The target is a thioredoxin domain-containing protein from a flowering plant of the Pentapetalae. The binding site spans largely hydrophobic strands and a neighboring stretch of loop and helix that mixes aromatic and acidic side chains.

Target sequence: VVVKFSATWCKNCKEIASTYRDLADKHPSLVFLSVDVDEMTEFCTSFDIKATPTFYFLRSGQPMDKLVGANKVDLRRMLATIAELSARM

Starting nanobody: QVQLQESGGGLVQAGGSLRLSCAASGNLDGVLGTGWYRQAPGKERELVAGISFDGSTKYADSVKGRFTISRDNAKNTVYLQMNSLKPEDTAVYYCAVAKIGPENRGLTLDYWGQGTQVTVSS

Predicted structure:
């Protein structure tokens, strides 16, 4: 599962949105989710989300990788690593 | 569709301990945290403790140092260890999960357990 923490007012989130959608289309076996940081619950405000966008890769509910910021190269690299692991199936 | 099953409540003397359990099943995709809430008679429901998917925790000031939240990922179960219990801790305790809401917007608290009574006698 890949989770993007973003905000509607975030310029960098808007810049990476199409890349995120393209990656979701290329990897239909992965679950891609998005969370609006302004709509988080009170106990989830303890998350250390200091910037948007922030991406997490979760496996079995546990964080396996984290990417902070709107770096398209790093996002593609992270998902290439994830896709390589999935291809071993 | 998340099912939550609570256990571990009961009657205990002041200074005593209880351990609450919240076992989760169903579609856990998009569940990013589990929290314990409590509601005493005549009061509003309040957050007691929460644990996020990354292991970070949050506690109400009234329980810091006495209560500990923990998670067993293999069992999909969240625990609340309650030590040094006080009569003021008497309440119905509920577990809830924060799950990504409709159309991938924000976290919602739509899934709750039925509650377990904790009673602390003086």

Residues are numbered sequentially along each chain, not by an antibody scheme. All structures and binding effects here are computed, not measured. Each trial mutates the working design, meaning the best nanobody so far.

The first trial pairs Phe53→Tyr in CDR2 with Ile100→Pro in CDR3. Phe53 rests against the target's Phe5, Phe47, Tyr56, Leu58 and Pro63, and Ile100 against its Leu33 and Val35. Predicted binding trails that of the working design. No reliable pose emerges, but a hydroxyl in a hydrophobic patch or a proline constraining the loop could each be responsible.

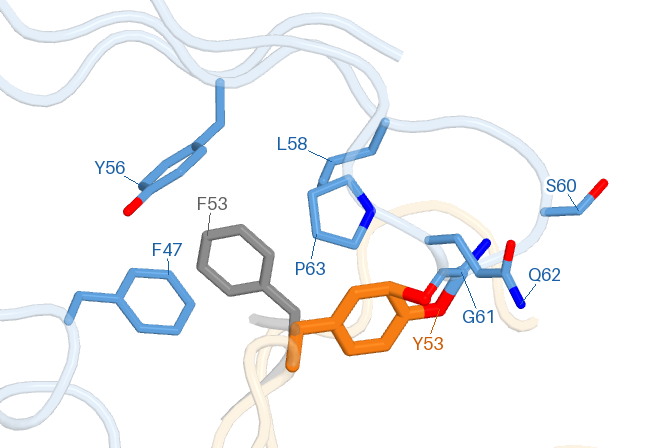
Phe53→Tyr near target Phe47, Tyr56, Leu58 and Pro63, with the old side chain gray, the new one orange and target residues blue. Dashes in these pictures mark polar contacts in a single prediction; the text counts only contacts that most of the models share.

Next come Leu32→Ile in CDR1 and Leu107→Ile in CDR3. Leu32 touches target Phe5 and Phe47, while Leu107 touches target Met40 and Cys44 and shares a backbone hydrogen bond with Glu39. The binding outlook is likely negative. The variant cannot be placed confidently; branching closer to the backbone may fit poorly at either position.

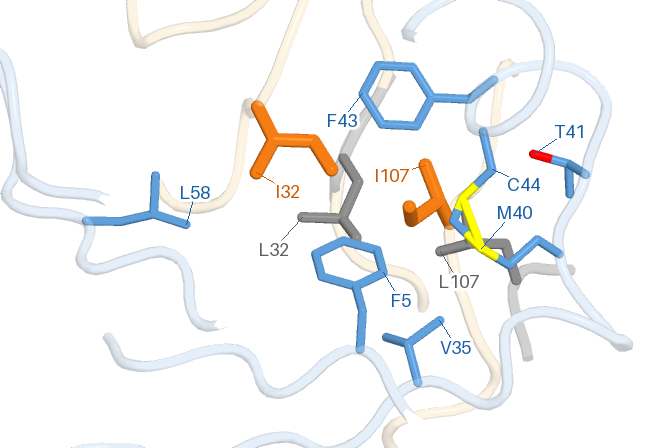
Leu32→Ile and Leu107→Ile with target Phe5, Met40, Phe43 and Cys44.

Gly35→Gln in CDR1 is combined with Ile100→Val. Gly35 only grazes target Phe43, whereas Ile100 lies on target Leu33 and Val35. Our model suggests that the pair hinders recognition. With the geometry unresolved, crowding by glutamine and reduced contact from the shorter valine are both plausible.

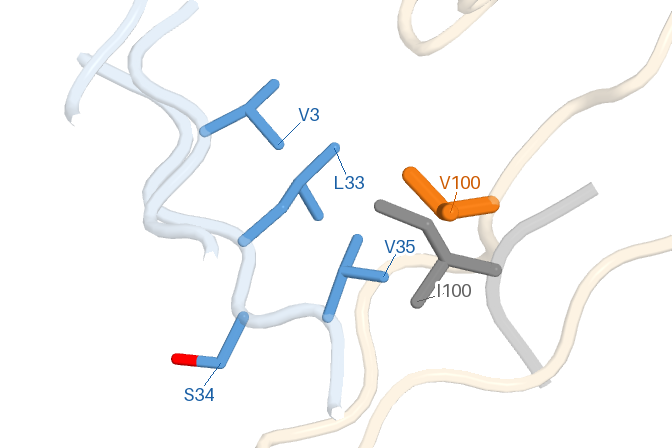
Ile100→Val beside target Val3, Leu33 and Val35.

Gly35→Trp and Gly106→Ala replace two glycines with little contact, the first near target Phe43 and the second, in CDR3, near target Val35, Asp36 and Glu39. If tested, this variant should come out behind the working design. It has no dependable pose, though either site may lack room for a side chain.

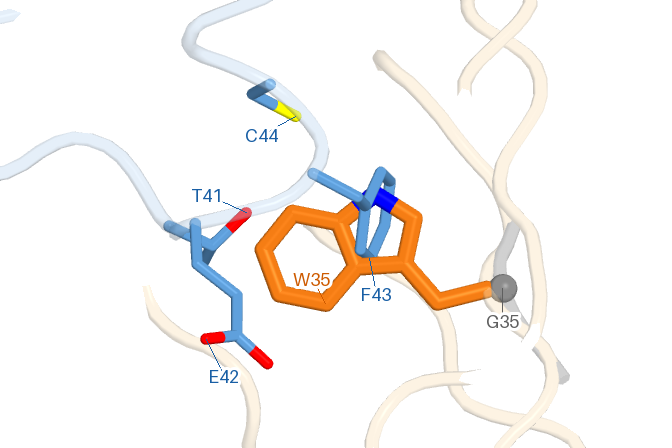
Gly35→Trp overlaid on the earlier pose, near target Glu42, Phe43 and Cys44.

In CDR2, Phe53→Ile changes the ring lying against the target's patch around Tyr56 and Leu58, and Ser56→Ala changes a residue that skims target Ser46 and Phe47. Modelled binding falls short of the working design's. The new contacts are uncertain; losing the ring is a possible cause, but the mutations are not separated.

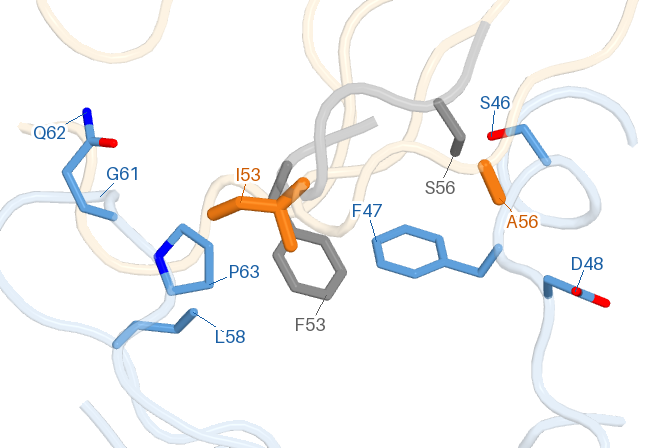
Phe53→Ile and Ser56→Ala with target Phe47, Asp48, Leu58 and Pro63.

Gly35→Leu comes with Thr108→Asn in CDR3. The original residues just brush target Phe43 and Thr41, respectively. The predicted effect on binding is negative, and no clear pose is found. All three replacements of Gly35 fare poorly, hinting at limited space, although each has a companion mutation.

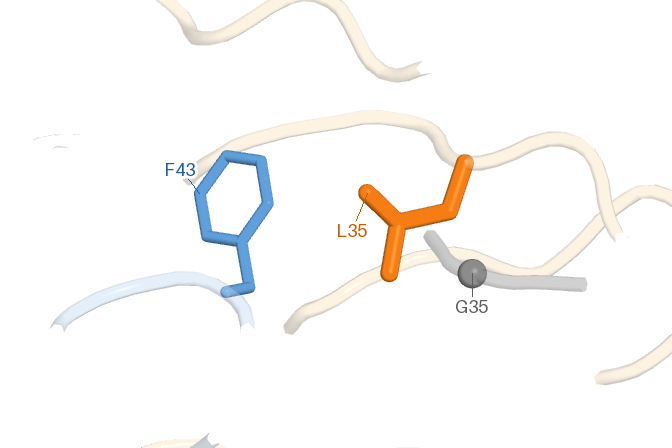
Gly35→Leu beside target Phe43.

Gly106→Arg is tried alone, at the glycine that hardly reaches target Val35, Asp36 and Glu39. The model indicates poorer recognition. Arginine might seem suited to those acidic neighbors, and there is no trustworthy pose to explain the result.

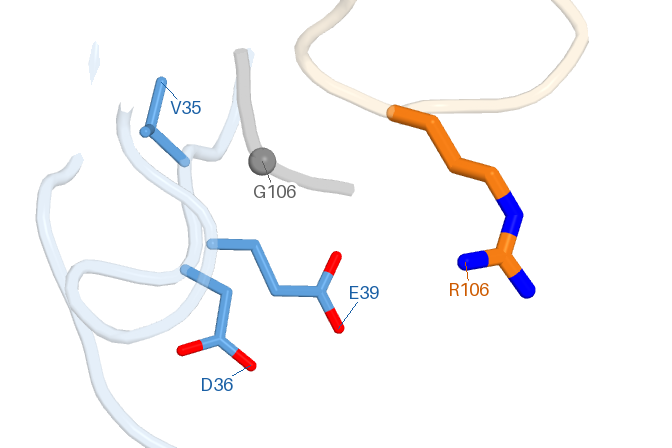
Gly106→Arg overlaid on the earlier pose, with target Val35, Asp36 and Glu39.

Still on the starting sequence, Gly33→Asp in CDR1 is paired with Asp54→Leu in CDR2. Gly33 makes marginal contact with target Phe43, as Asp54 does with target Phe47, Tyr56 and Pro63. In a test, this variant is expected to finish far ahead, and it becomes the working design.

Asp33 packs against target Phe43 and Cys44, and hydrogen bonds to the backbone of Cys44 and Thr45 and to the Thr45 side chain. Leu54 settles against target Asp48, Tyr56 and Pro63. The binder's Leu32 gains a backbone hydrogen bond to target Thr45, its Ser52 trades target Phe47 for Cys44 and Thr45, and its framework Leu47 leaves target Glu42 and Phe43. Aspartate probably supplies a polar anchor, while leucine adds hydrophobic surface and removes a negative charge near target Asp48. Neither can be credited alone.

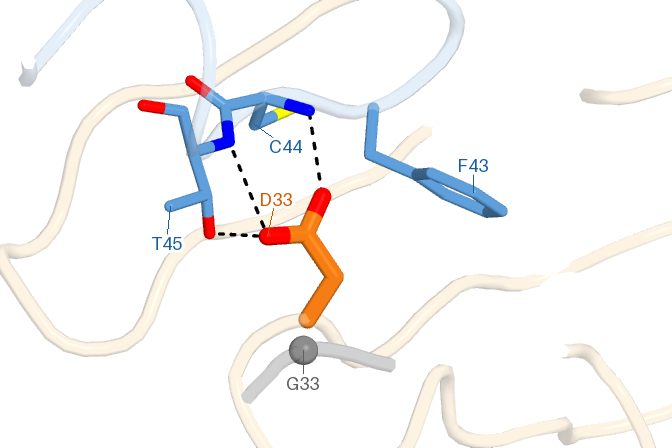
Gly33→Asp with target Phe43, Cys44 and Thr45.

Arg105→Tyr alters a CDR3 residue whose backbone now hydrogen bonds to that of target Asp36. Computed binding lags far behind the working design's. No pose is convincing, but a flexible, positive side chain may suit this acidic region better than a rigid ring.

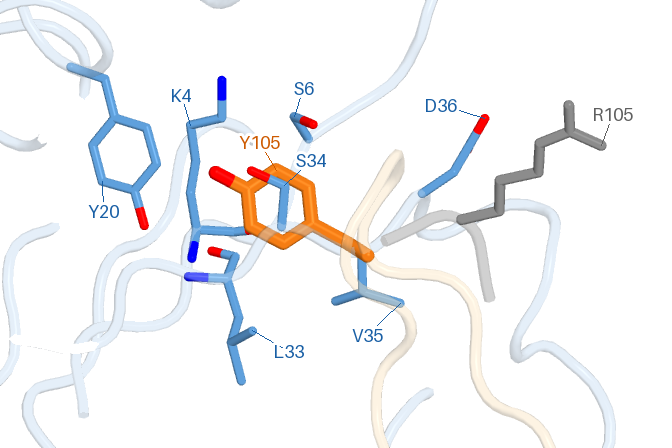
Arg105→Tyr overlaid on the earlier pose, near target Ser34, Val35 and Asp36.

Asp29→Asn removes the charge from a CDR1 residue that touches target Val1. The predicted binding outlook is strongly negative. The variant's placement is unresolved; since the two side chains are similar in size, charge or hydrogen bonding may be what matters.

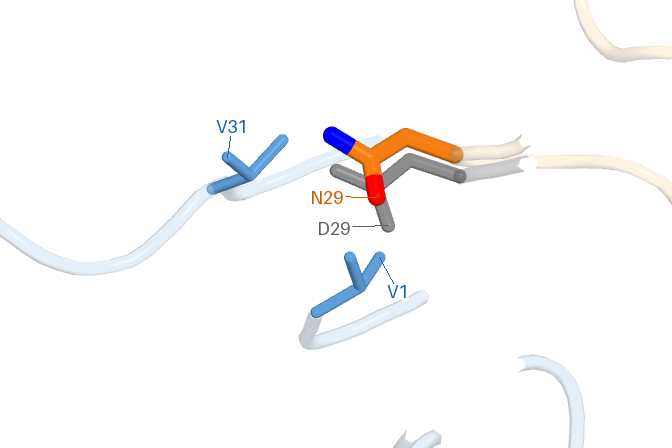
Asp29→Asn near target Val1 and Val31.

Leu32→Ile is now tried by itself. Leu32 lies against target Phe5 and Thr45, and its backbone hydrogen bonds to Thr45. Our model suggests that recognition suffers greatly. Ile32 keeps the hydrogen bond but loses both packing contacts. In CDR3, Asn104 leaves target Leu33 and Ser34, and Leu107 loses its backbone bond to target Glu39, though Gly106 gains one to target Asp36. Leucine's shape appears to matter beyond its hydrophobicity.

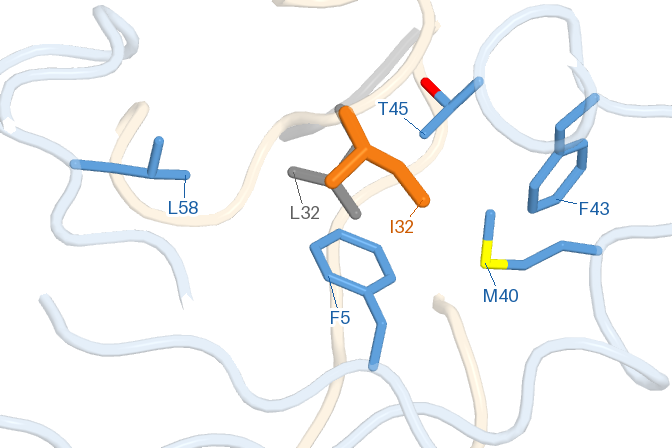
Leu32→Ile with target Phe5, Phe43 and Thr45.

Ile51→Gly removes a CDR2 side chain at a position scarcely in contact with target Cys44. If tested, it should land far behind the working design. The pose shifts, leaving Gly51 grazing target Phe47. New contacts form with target Phe43, Asp36 and Met40, but the binder's Leu32 and Asp33 lose their hydrogen bonds to target Thr45. Ile51 probably supports the loops that make those bonds.

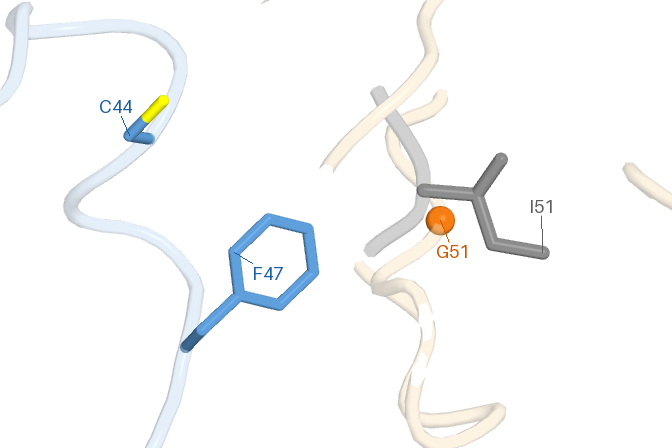
Ile51→Gly near target Cys44 and Phe47.

Ser56→Lys replaces a serine that now hydrogen bonds to target Asp48. Predicted binding is weaker than the working design's. Lys56 lies against target Phe47 and forms no salt bridge with Asp48, so the hydrogen bond seems to be lost without adequate return.

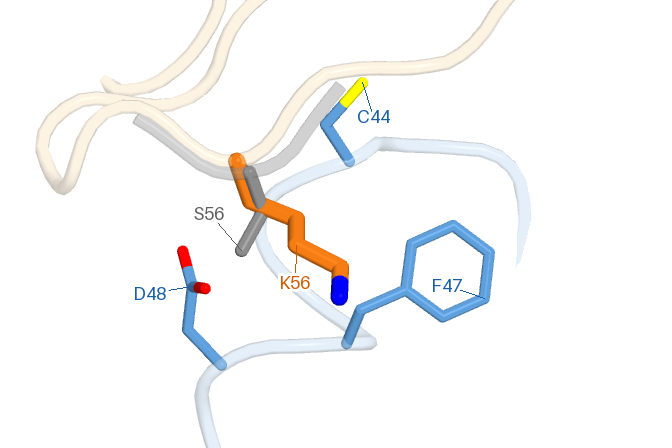
Ser56→Lys with target Phe47 and Asp48.

Ser56→Pro changes the same partner of target Asp48. The expected effect on binding is sharply negative. Pro56 touches Asp48 but cannot donate a hydrogen bond. As with lysine, that loss is a likely cause, and proline may also strain the loop.

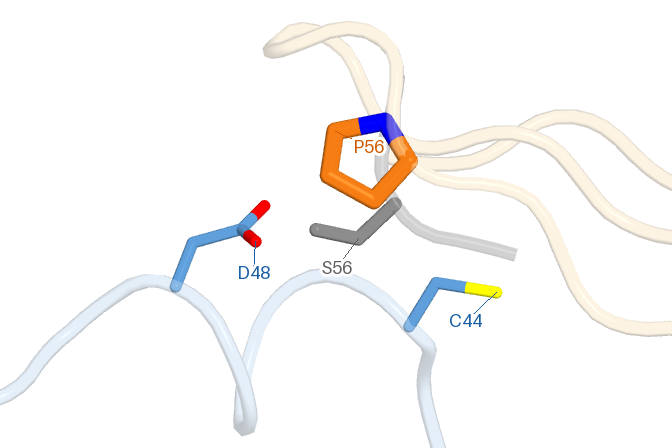
Ser56→Pro with target Cys44 and Asp48.

Phe53→Tyr returns as a single mutation, with Phe53 now among target Phe5, Thr45, Tyr56, Leu58 and Pro63. The model points to much poorer recognition. There is no reliable pose, but only a hydroxyl has been added, suggesting that this mostly hydrophobic patch cannot accommodate its bulk or polarity.

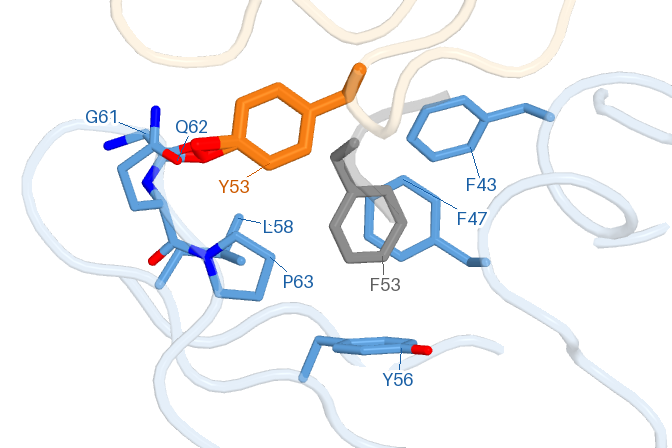
Phe53→Tyr near target Tyr56, Leu58 and Pro63.

Gly106→Arg is also repeated, with Gly106 now lightly touching target Val35 and Glu39. If tested, this variant should come out ahead of the working design, and the mutation is kept. Arg106 packs against target Glu39, but it is the neighboring Arg105 that gains a salt bridge to it. The binder's Asn104 and Arg105 also gain hydrogen bonds to the backbone of target Ser34, while Ile100 loses contact with target Val3 and Leu107 loses its backbone bond to Glu39. Because the same mutation is unfavorable in the starting design, its benefit probably depends on the interface as rearranged with Asp33 and Leu54.

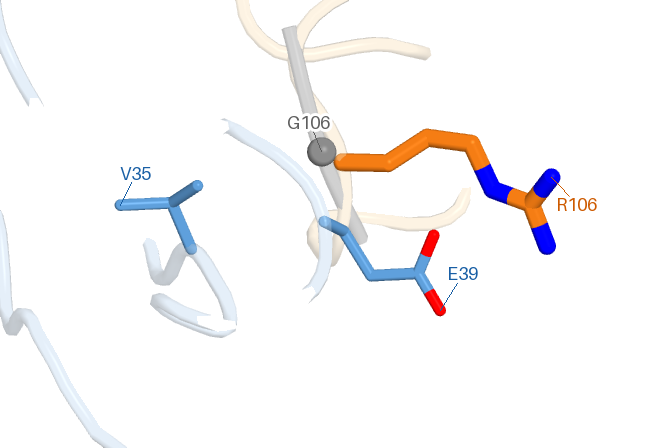
Gly106→Arg with target Val35 and Glu39.

The best design overall carries Gly33→Asp, Asp54→Leu and Gly106→Arg. Its predicted binding is far better than the starting design's, and its modelled interface is moderately confident.

Final nanobody: QVQLQESGGGLVQAGGSLRLSCAASGNLDGVLDTGWYRQAPGKERELVAGISFLGSTKYADSVKGRFTISRDNAKNTVYLQMNSLKPEDTAVYYCAVAKIGPENRRLTLDYWGQGTQVTVSS

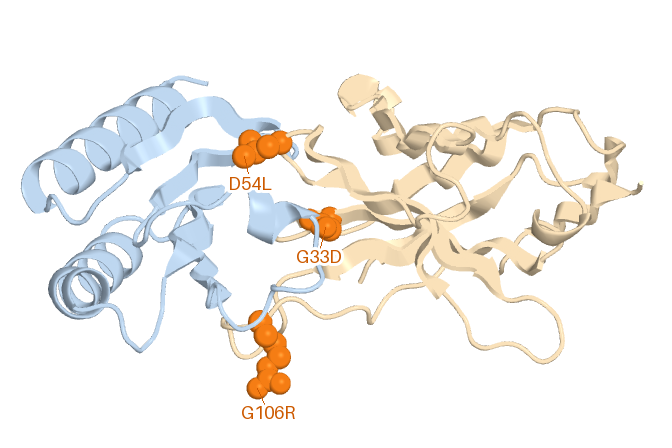
The final complex, with the target pale blue, the binder pale orange and the side chains that differ from the start as orange spheres.

For this target, the predictions favor closely fitted hydrophobic side chains flanked by hydrogen bonds. The binder's Leu32 and Phe53 cover target Phe5, with Phe53 and Leu54 extending over Tyr56, Leu58 and Pro63. In CDR3, Ile100 covers target Leu33 and Val35, while Leu107 and Leu109 meet target Phe43. Short polar residues serve as anchors: Asp33 at target Cys44 and Thr45, and Ser56 at target Asp48. Near target Glu39, arginine is favored at binder position 105 and, once Asp33 and Leu54 are present, at 106.

The predictions disfavor even the conservative mutations Leu32→Ile, Phe53→Tyr and Asp29→Asn, along with removing the Ile51 side chain or the Ser56 hydrogen bond. Enlarging Gly35 also looks unfavorable, though that evidence comes only from paired mutations.